Scientist: The target is a bacterial DUF1810 domain-containing protein, or possibly one domain of it: MQDDPHELKRFLAAQMPVFDTAVKELRAGRKESHWMWFVFPQLRCLGRSATAERYGIASLEEARAYLAHPVLGKRLEFATETVLSVDPPSLHTLFGSPDDLKFHSSMSLFDAADGSAHSVFRAALGRWFGGRSDEGTARLLGL

The starting design is a 92-residue minibinder: SEAEFEEKRSEALEILTDILEYGALMPEVNEEDMKKLNKLLADDKEKVYDTLRDIVKNGKLKDVSLSEDGNYLEVTYKKGDETKTLRFKIKR

Co-folded model of the target and the binder:
């Protein structure tokens, strides 16, 4: 892996100051600070902001590269496992609005990128979304 | 209509949340997003901008939410030892 055609390093830079805090908040069952786009990315076209433009995932190919990245992929899996390990009254209690919707979109994207029947992202979809992908993500990906 | 107002609330919450999330990394308010937000809020544009700029430069954001009646965006932040909650009215 000699270059970064998707500029995934932007996520490493954004995560450096916030990732440990994000995991701590997830374990406590309540997101209290702002890190959603950087830790649980979603498709760029679903957002309407400069943040979405900067930190949105442009394509399924970028999502696959993100998962294959030796740091980012493992962090995403770990963060998702952390969400699965807690038992909040609802996903809304954990993430609030609109970040609960961002989580759905992120899990839908990375389940498609993973492709495995046993992906941690599919497990998250099963637990909180009835096994259903986010409609916006599914449409944009042609699913 | 009710559906139009629901969409305005959703968009306003999304844009405000993202302005403040980006501000946690780059202590500045994105001007294009500020324009979008101003179209959705009833408050004075300069007051909204000055408030958000102060939050991203000088505050520690704690929460962004809709008010219980759905008519306001509420922002809770810490500045020094003080916790403040401010409200911005969403245009119908």
């Amino acid at each position: 892996m000699q270059d970064d055609p998707h500029e995934l390093k932007r996520f490493l830079a954004a995560q450096m100051p916030v990732f440990d805090t994000a995991v701590k908040e997830l374990r406590a069952g309540r997101k209290e600070s702002h890190w959603m786009w950087f830790v649980f990315p979603q498709l760029r076209c679903l957002g309407r902001s400069a943040t979405a433009e900067r930190y949105g995932i442009a394509s399924l190919e970028e999502a696959r590269a993100y998962l294959a990245h030796p740091v980012l992929g493992k962090r995403l899996e770990f963060a998702t496992e952390t969400v699965l390990s807690v038992d909040p009254p609802s996903l809304h209690t954990l993430f609030g609005s609109p970040d609960d919707l961002k989580f759905h979109s992120s899990m839908s994207l990375f389940d498609a990128a993973d492709g495995s029947a046993h992906s941690v992202f599919r497990a998250a979809l099963g637990r909180w979304f009835g096994g259903r992908s986010d409609e916006g993500t599914a449409r944009l990906l042609g699913l | 209509s009710e559906a139009e107002f629901e969409e305005k609330r959703s968009e306003a919450l999304e844009i405000l949340t993202d302005i403040l999330e980006y501000g946690a990394l780059m202590p500045e308010v994105n001007e294009e997003d500020m324009k979008k937000l101003n179209k959705l809020l009833a408050d004075d544009k300069e007051k909204v901008y000055d408030t958000l700029r102060d939050i991203v430069k000088n505050g520690k954001l704690k929460d962004v939410s809709l008010s219980e009646d759905g008519n306001y965006l509420e922002v809770t932040y810490k500045k020094g030892d003080e916790t403040k909650t401010l409200r911005f009215k969403i245009k119908r």

What is the site like?

Colleague: The target's helices supply M36, W37, F38, L46, A50, T51, R54 and Y55, and its loops supply H34, W35, G47, R48 and S49. That mixes aromatic surface, small polar groups and positive charge. All structures and effects here are computed, and none has been confirmed by experiment.

Scientist: What does the replacement L13->Y do in the binder's first helix?

Colleague: Predicted binding is essentially unchanged. Neither the starting design nor this variant has a reliable placement on the target, so the larger aromatic side chain can't be judged by its contacts. The starting design remains the incumbent.

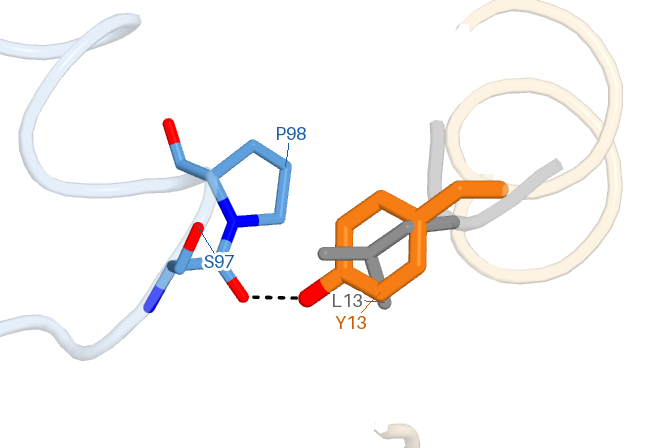
Close-up of L13->Y with target S97 and P98, showing the old side chain in gray, the new one in orange and target residues in blue. These views use one predicted model apiece and draw its polar contacts as dashes; a bond that most other predictions lack is treated as absent in the text.

Scientist: And D18->Q, in the same helix?

Colleague: It is predicted to weaken binding. Glutamine is longer than aspartate and uncharged, but with both complexes uncertain, no particular interaction can be blamed. D18 stays.

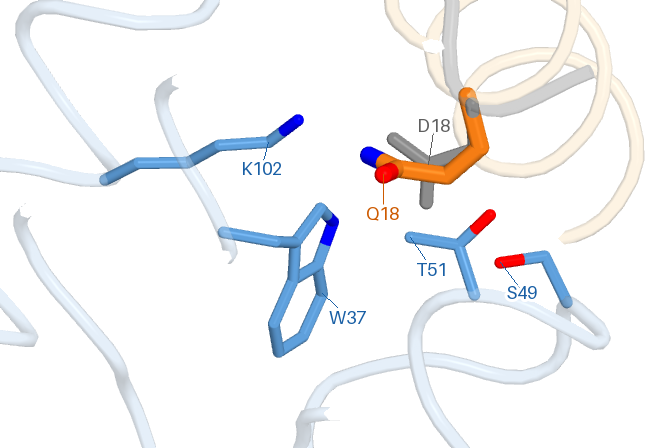
Close-up of D18->Q with target W37, S49, T51 and K102.

Scientist: What about L25->K, further along?

Colleague: Predicted binding is weaker. A hydrophobic side chain becomes a positively charged one, though the placement is again too doubtful to explain the result. L25 is kept.

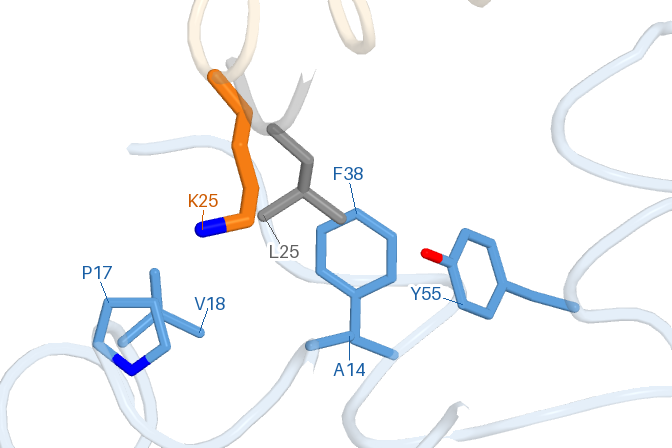
Close-up of L25->K with target A14, P17, V18, F38 and Y55.

Scientist: How does L61->T fare, in a binder loop?

Colleague: It is expected to enhance affinity. The binder now has a credible pose, with T61 resting against target H34. A small polar side chain may suit that histidine, but the contact seems too modest to explain the whole change. This variant becomes the incumbent.

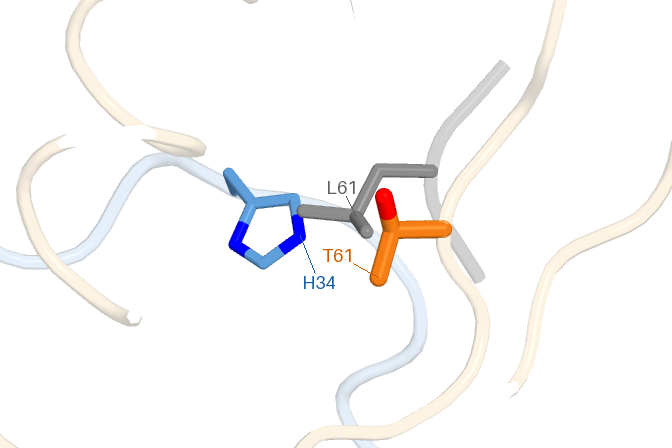
Close-up of L61->T with target H34.

Scientist: With T61 in place, what does D18->R do?

Colleague: Predicted binding is much weaker. In the incumbent, D18 hydrogen-bonds to target W37 and S49, lies against S49 and T51, and forms a salt bridge with K102, while its backbone bonds to T51. With arginine, no dependable pose remains. A long, positive side chain probably fits badly where a short acceptor sits among donors. D18 stays.

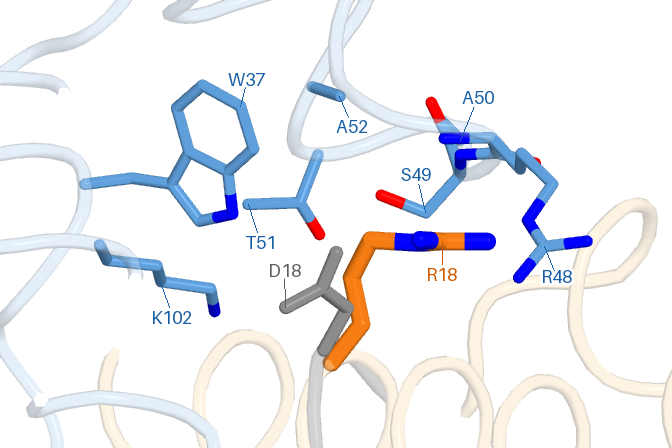
Close-up of D18->R, laid onto the earlier design's pose, with target W37, S49, T51 and K102 among the residues drawn.

Scientist: What happens with E21->L, a helical turn away?

Colleague: It is predicted to impair binding severely. E21 lies along the target from H34 to F38, hydrogen-bonds to the backbone of W35, M36 and W37, and pairs with K102. The leucine variant can't be placed with confidence. Despite the nearby aromatic rings, this position seems to need a polar group, so leucine is dropped.

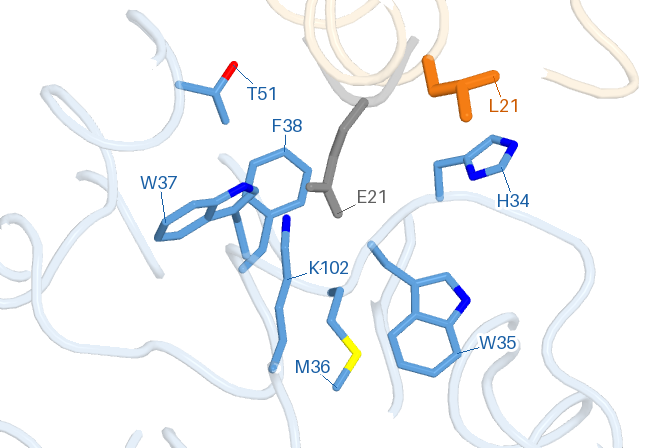
Close-up of E21->L with target H34 through F38, T51 and K102.

Scientist: And E11->M, earlier in that helix?

Colleague: Predicted binding is about the same. E11 touches target R48 and forms a salt bridge with it, whereas methionine keeps only the touch. That charge pair appears dispensable, and the incumbent stands.

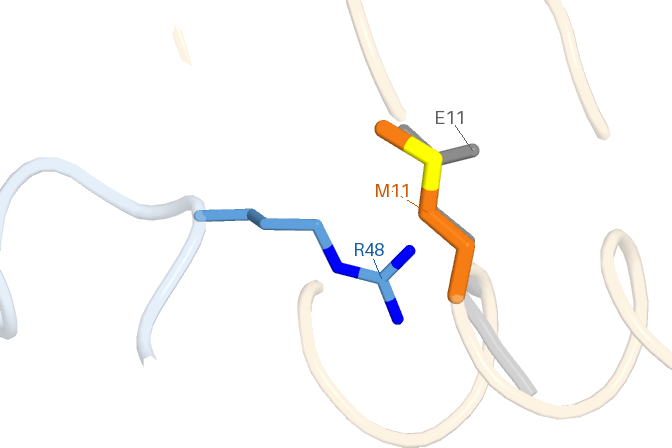
Close-up of E11->M with target R48.

Scientist: What does E21->Q give?

Colleague: Predicted binding is stronger, and the pose shifts. Q21 touches only target H34, giving up the glutamate's backbone bonds and its salt bridge to K102. Elsewhere, binder S10 gains hydrogen bonds to target R48, and binder E14 meets target G47. Binder E11 loses its salt bridge, while L13 and T17 leave target P98.

The benefit may come from the new seating as a whole, since position 21 itself loses contacts. Glutamine also stays polar, unlike leucine. Q21 joins T61 in the incumbent.

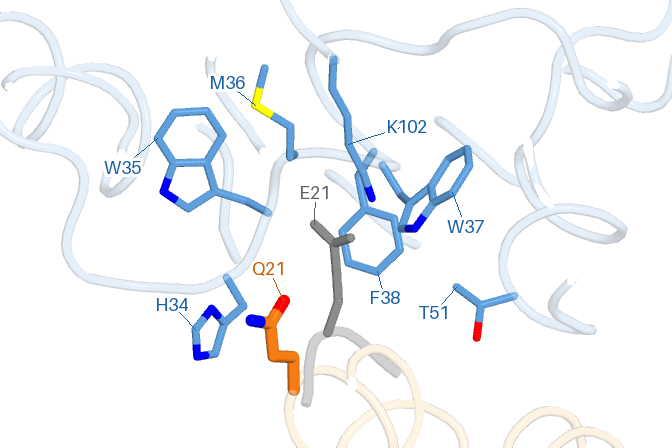
Close-up of E21->Q with target H34 through F38, T51 and K102.

Scientist: What about its neighbor, with Y22->W?

Colleague: That is expected to reduce affinity. Y22 nestles against target H34, W35, W37 and F38 and hydrogen-bonds to the backbone of M36. Tryptophan sits by target A50 and T51 instead, in a shifted pose. Binder E11 regains its salt bridge and L13 meets target S97 and P98, but binder S10 loses target R48 and binder M26 loses target F38. The larger ring, with no hydroxyl, apparently can't fill tyrosine's role, so Y22 stays.

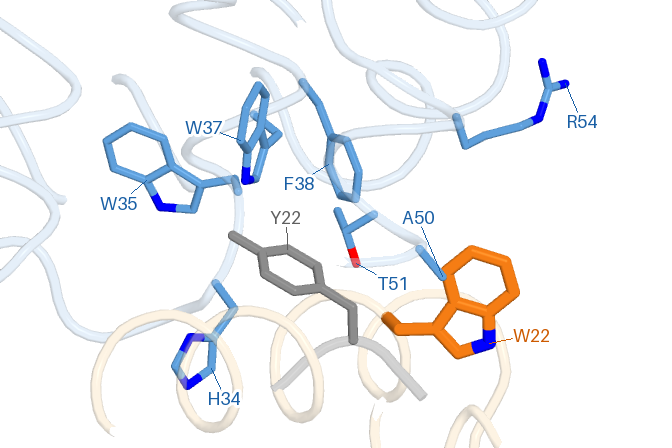
Close-up of Y22->W with target H34, W35, W37, F38, A50, T51 and R54.

Scientist: In the binder's second helix, what does V29->P do?

Colleague: It is predicted to weaken binding greatly. Valine fits against target A50, T51 and R54, while proline holds no lasting contact. The binder moves, making new contacts with target H34, P98 and D99, but its Y22 loses H34, W37 and the bond to the M36 backbone. Proline lacks a backbone NH and restricts backbone shape, so it may disturb the helix as well as remove valine's fit. V29 is retained.

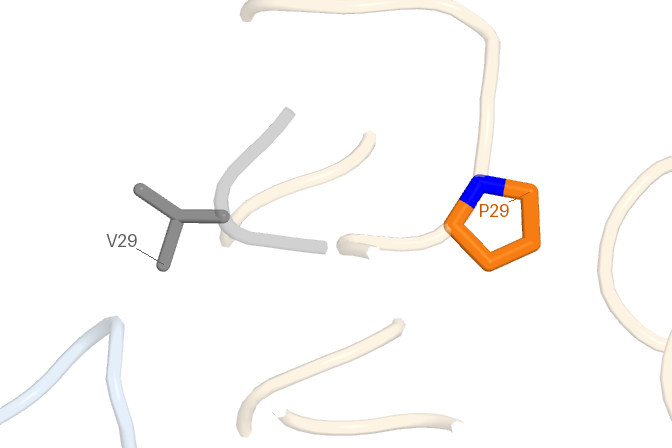
Close-up of V29->P, with the old binder laid onto the new pose and no target residues drawn.

Scientist: And Y22->R?

Colleague: Predicted binding is sharply reduced, and the placement becomes unreliable. Arginine can donate hydrogen bonds, but it puts a flexible, charged chain where tyrosine meets the target's aromatic cluster. Together with the tryptophan result, this suggests that tyrosine's particular shape and hydroxyl matter. The incumbent keeps it.

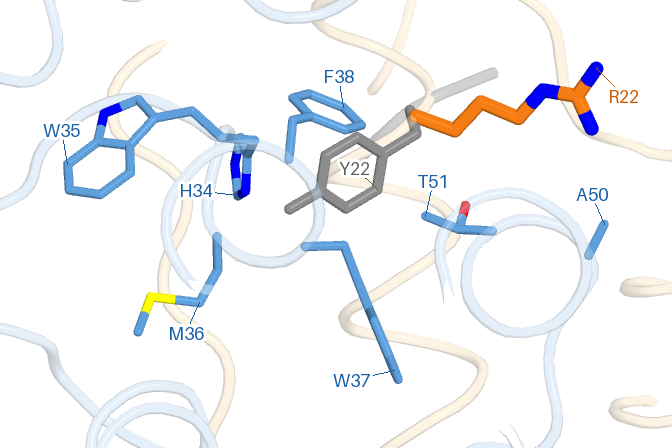
Close-up of Y22->R with target H34 through F38, A50 and T51.

Scientist: How does D18->G turn out?

Colleague: It is expected to reduce affinity substantially. In the current pose, D18 hydrogen-bonds to target W37 and S49 and sits against S49 and T51. Glycine has no side chain to do this and tends to loosen helices, and the variant has no convincing pose. With glutamine and arginine also faring worse, a short carboxylate looks best suited here. D18 stays.

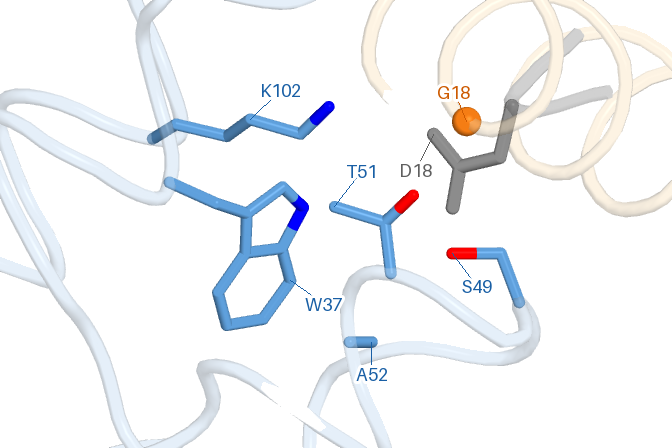
Close-up of D18->G with target W37, S49, T51, A52 and K102.

Scientist: What about E7->I, near the start of the first helix?

Colleague: Predicted binding is far weaker. E7 forms a salt bridge with target R48, which isoleucine cannot do, and the variant's position on the target becomes uncertain. This charge pair may matter more than the one at position 11, although its loss hardly explains so large an effect. E7 is kept.

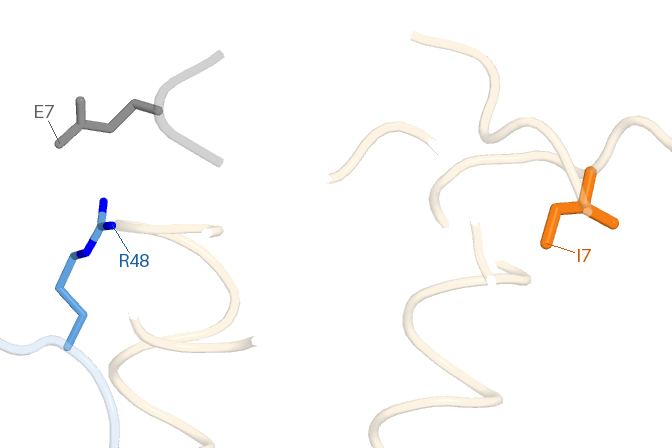
Close-up of E7->I, laid onto the earlier design's pose, with target R48.

Scientist: What does D33->N do in the second helix?

Colleague: It is predicted to strengthen binding greatly. D33 touches target S49 and A50, hydrogen-bonds to the backbone of A50 and T51, and also bonds to the T51 side chain. Asparagine keeps the A50 contacts and the T51 side-chain bond but gives up the rest. Meanwhile, binder D18 gains a hydrogen bond to T51 and no longer presses against S49.

The contacts alone don't account for the size of the gain. Possibly a neutral amide preserves the useful shape while avoiding a second negative charge near D18. The incumbent now carries T61, Q21 and N33.

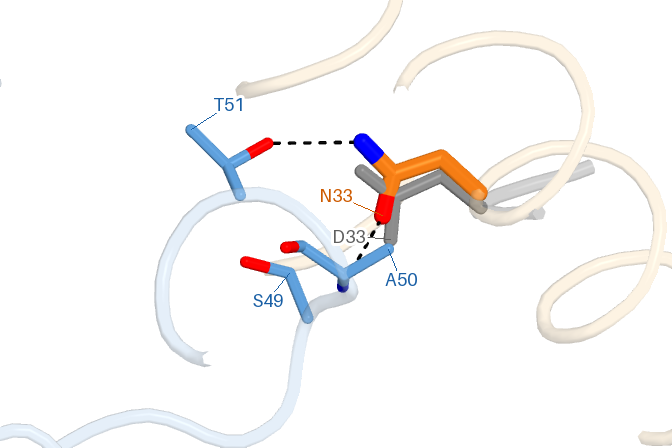
Close-up of D33->N with target S49, A50 and T51.

Scientist: And E11->Q on that background?

Colleague: Predicted binding is practically unchanged. Like glutamate, glutamine leans on target R48, and it adds a hydrogen bond to that residue's backbone. However, binder S10 loses its own backbone bond to R48, and binder V29 loses touch with target T51. These may offset each other. As with methionine, position 11 seems tolerant, and E11 remains.

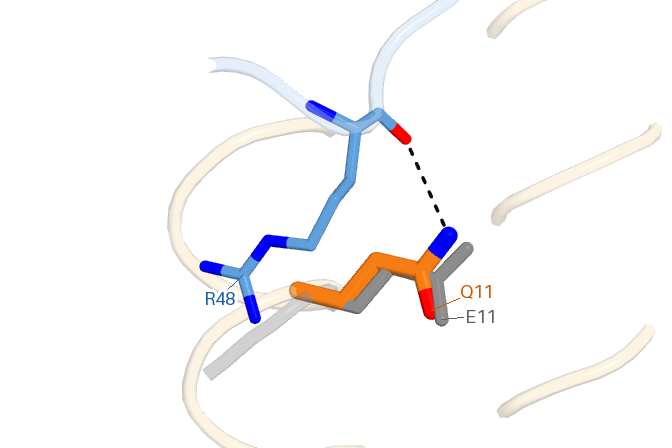
Close-up of E11->Q with target R48.

Scientist: What comes of N33->F?

Colleague: It is predicted to impair binding heavily. Phenylalanine lies against target S49, A50 and E53 but cannot make asparagine's hydrogen bonds to A50 and T51. Binder D18 and Y22 gain contacts around target T51, yet both lose hydrogen bonds to W37, and binder I15 leaves target S49. A bulky nonpolar ring seems to disrupt this polar network, so N33 stays.

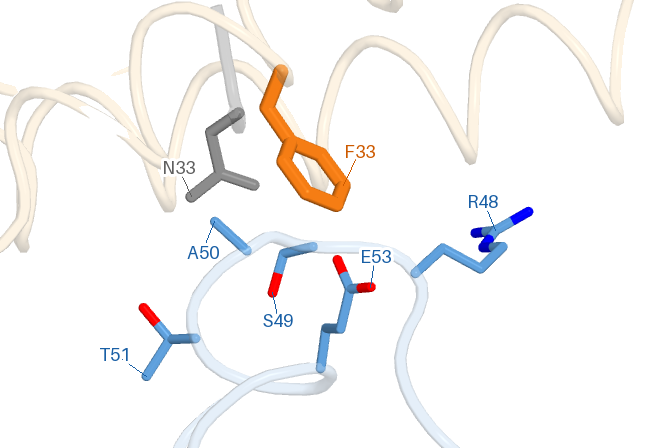
Close-up of N33->F with target R48 through T51 and E53.

Scientist: How about E14->Q in the first helix?

Colleague: Predicted binding is reduced. E14 touches target G47 and R48, bonds to the R48 backbone and forms a salt bridge with its side chain. Glutamine keeps G47 and the backbone bond, and adds a bond to the S49 backbone, but the salt bridge goes. Binder S10 also loses its bonds to R48, and binder M26 loses target T51. The negative charge probably helps hold the arginine in place, and E14 is retained.

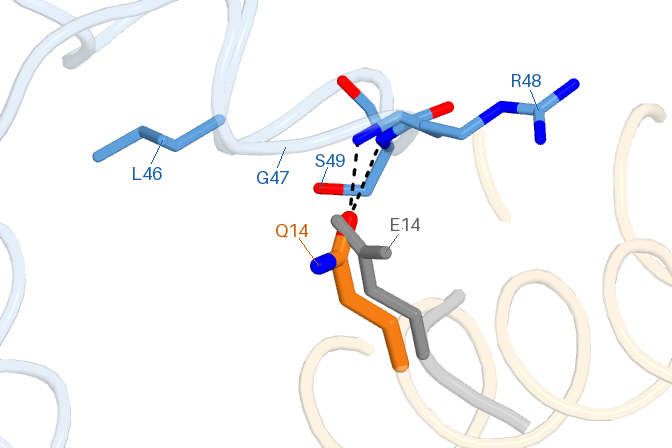
Close-up of E14->Q with target L46, G47, R48 and S49.

Scientist: What does Q21->D do?

Colleague: It leaves predicted binding about level. Both side chains rest against target H34, and binder D18 picks up contact with target S49. A negative charge is evidently tolerated at position 21 in this design, so glutamine's earlier advantage may involve more than neutrality. Q21 stays.

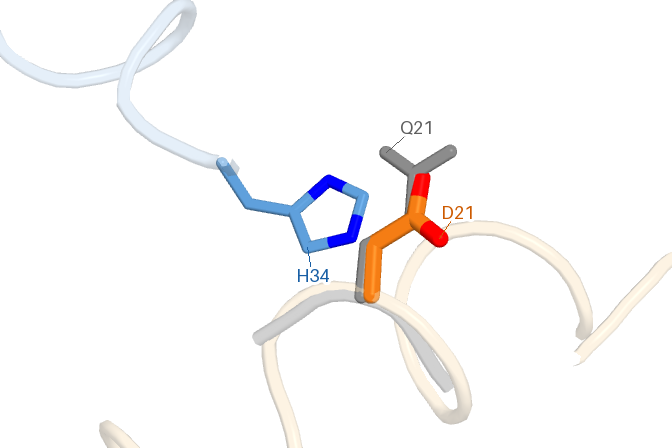
Close-up of Q21->D with target H34.

Scientist: And V29->Y?

Colleague: Predicted binding is much weaker. Tyrosine touches and hydrogen-bonds to target R54 but loses valine's fit against A50 and T51. Binder D18 gains contact with target W37 and S49, and binder E32 with target A50, yet D18 loses its hydrogen bond to T51. As with proline, giving up the compact valine fit seems costly. V29 is kept.

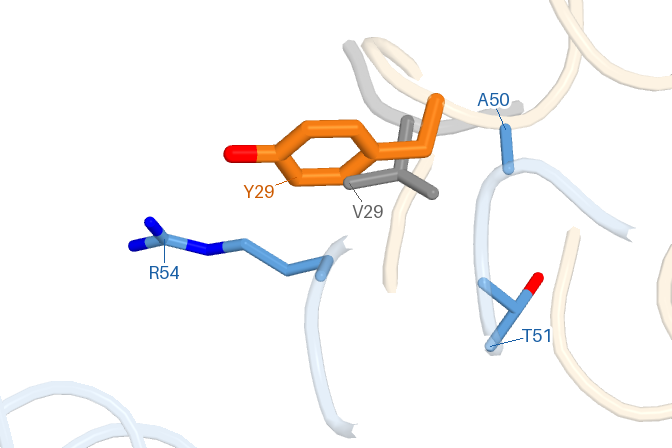
Close-up of V29->Y with target A50, T51 and R54.

Scientist: Which design is best overall?

Colleague: The one combining L61->T, E21->Q and D33->N. Its modelled interface is confident, and predicted binding is far stronger than at the start. Its sequence is: SEAEFEEKRSEALEILTDILQYGALMPEVNEENMKKLNKLLADDKEKVYDTLRDIVKNGKTKDVSLSEDGNYLEVTYKKGDETKTLRFKIKR

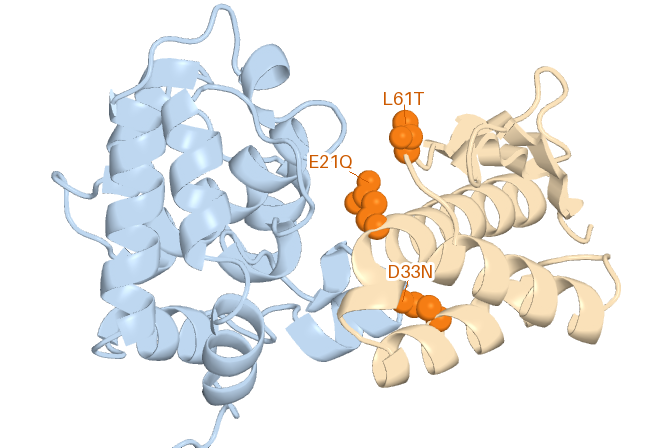
The whole final complex, with the target in pale blue, the binder in pale orange and the side chains that differ from the start as orange spheres.

Scientist: So what does this target want from a binder?

Colleague: Around target R48, the predictions favor glutamates at binder positions 7 and 14, supported by hydrogen bonds from S10. In the center, they favor aspartate at 18, bonding to target W37, S49 and T51, and tyrosine at 22, meeting target H34, W37 and F38 and the nearby backbone. By target A50 and T51, they favor compact valine at 29 and neutral asparagine at 33. Binder I15, M26 and K36 add contacts, though no variant tests them.

Position 11 accepts glutamate, methionine or glutamine, and position 21 suits a polar residue such as glutamine or aspartate. Threonine is favored over leucine at 61, although it is outside the final interface.

The predictions argue against removing the acids at 7, 14 or 18, putting leucine at 21, exchanging Y22 for tryptophan or arginine, and placing proline at 29 or large rings at 29 or 33.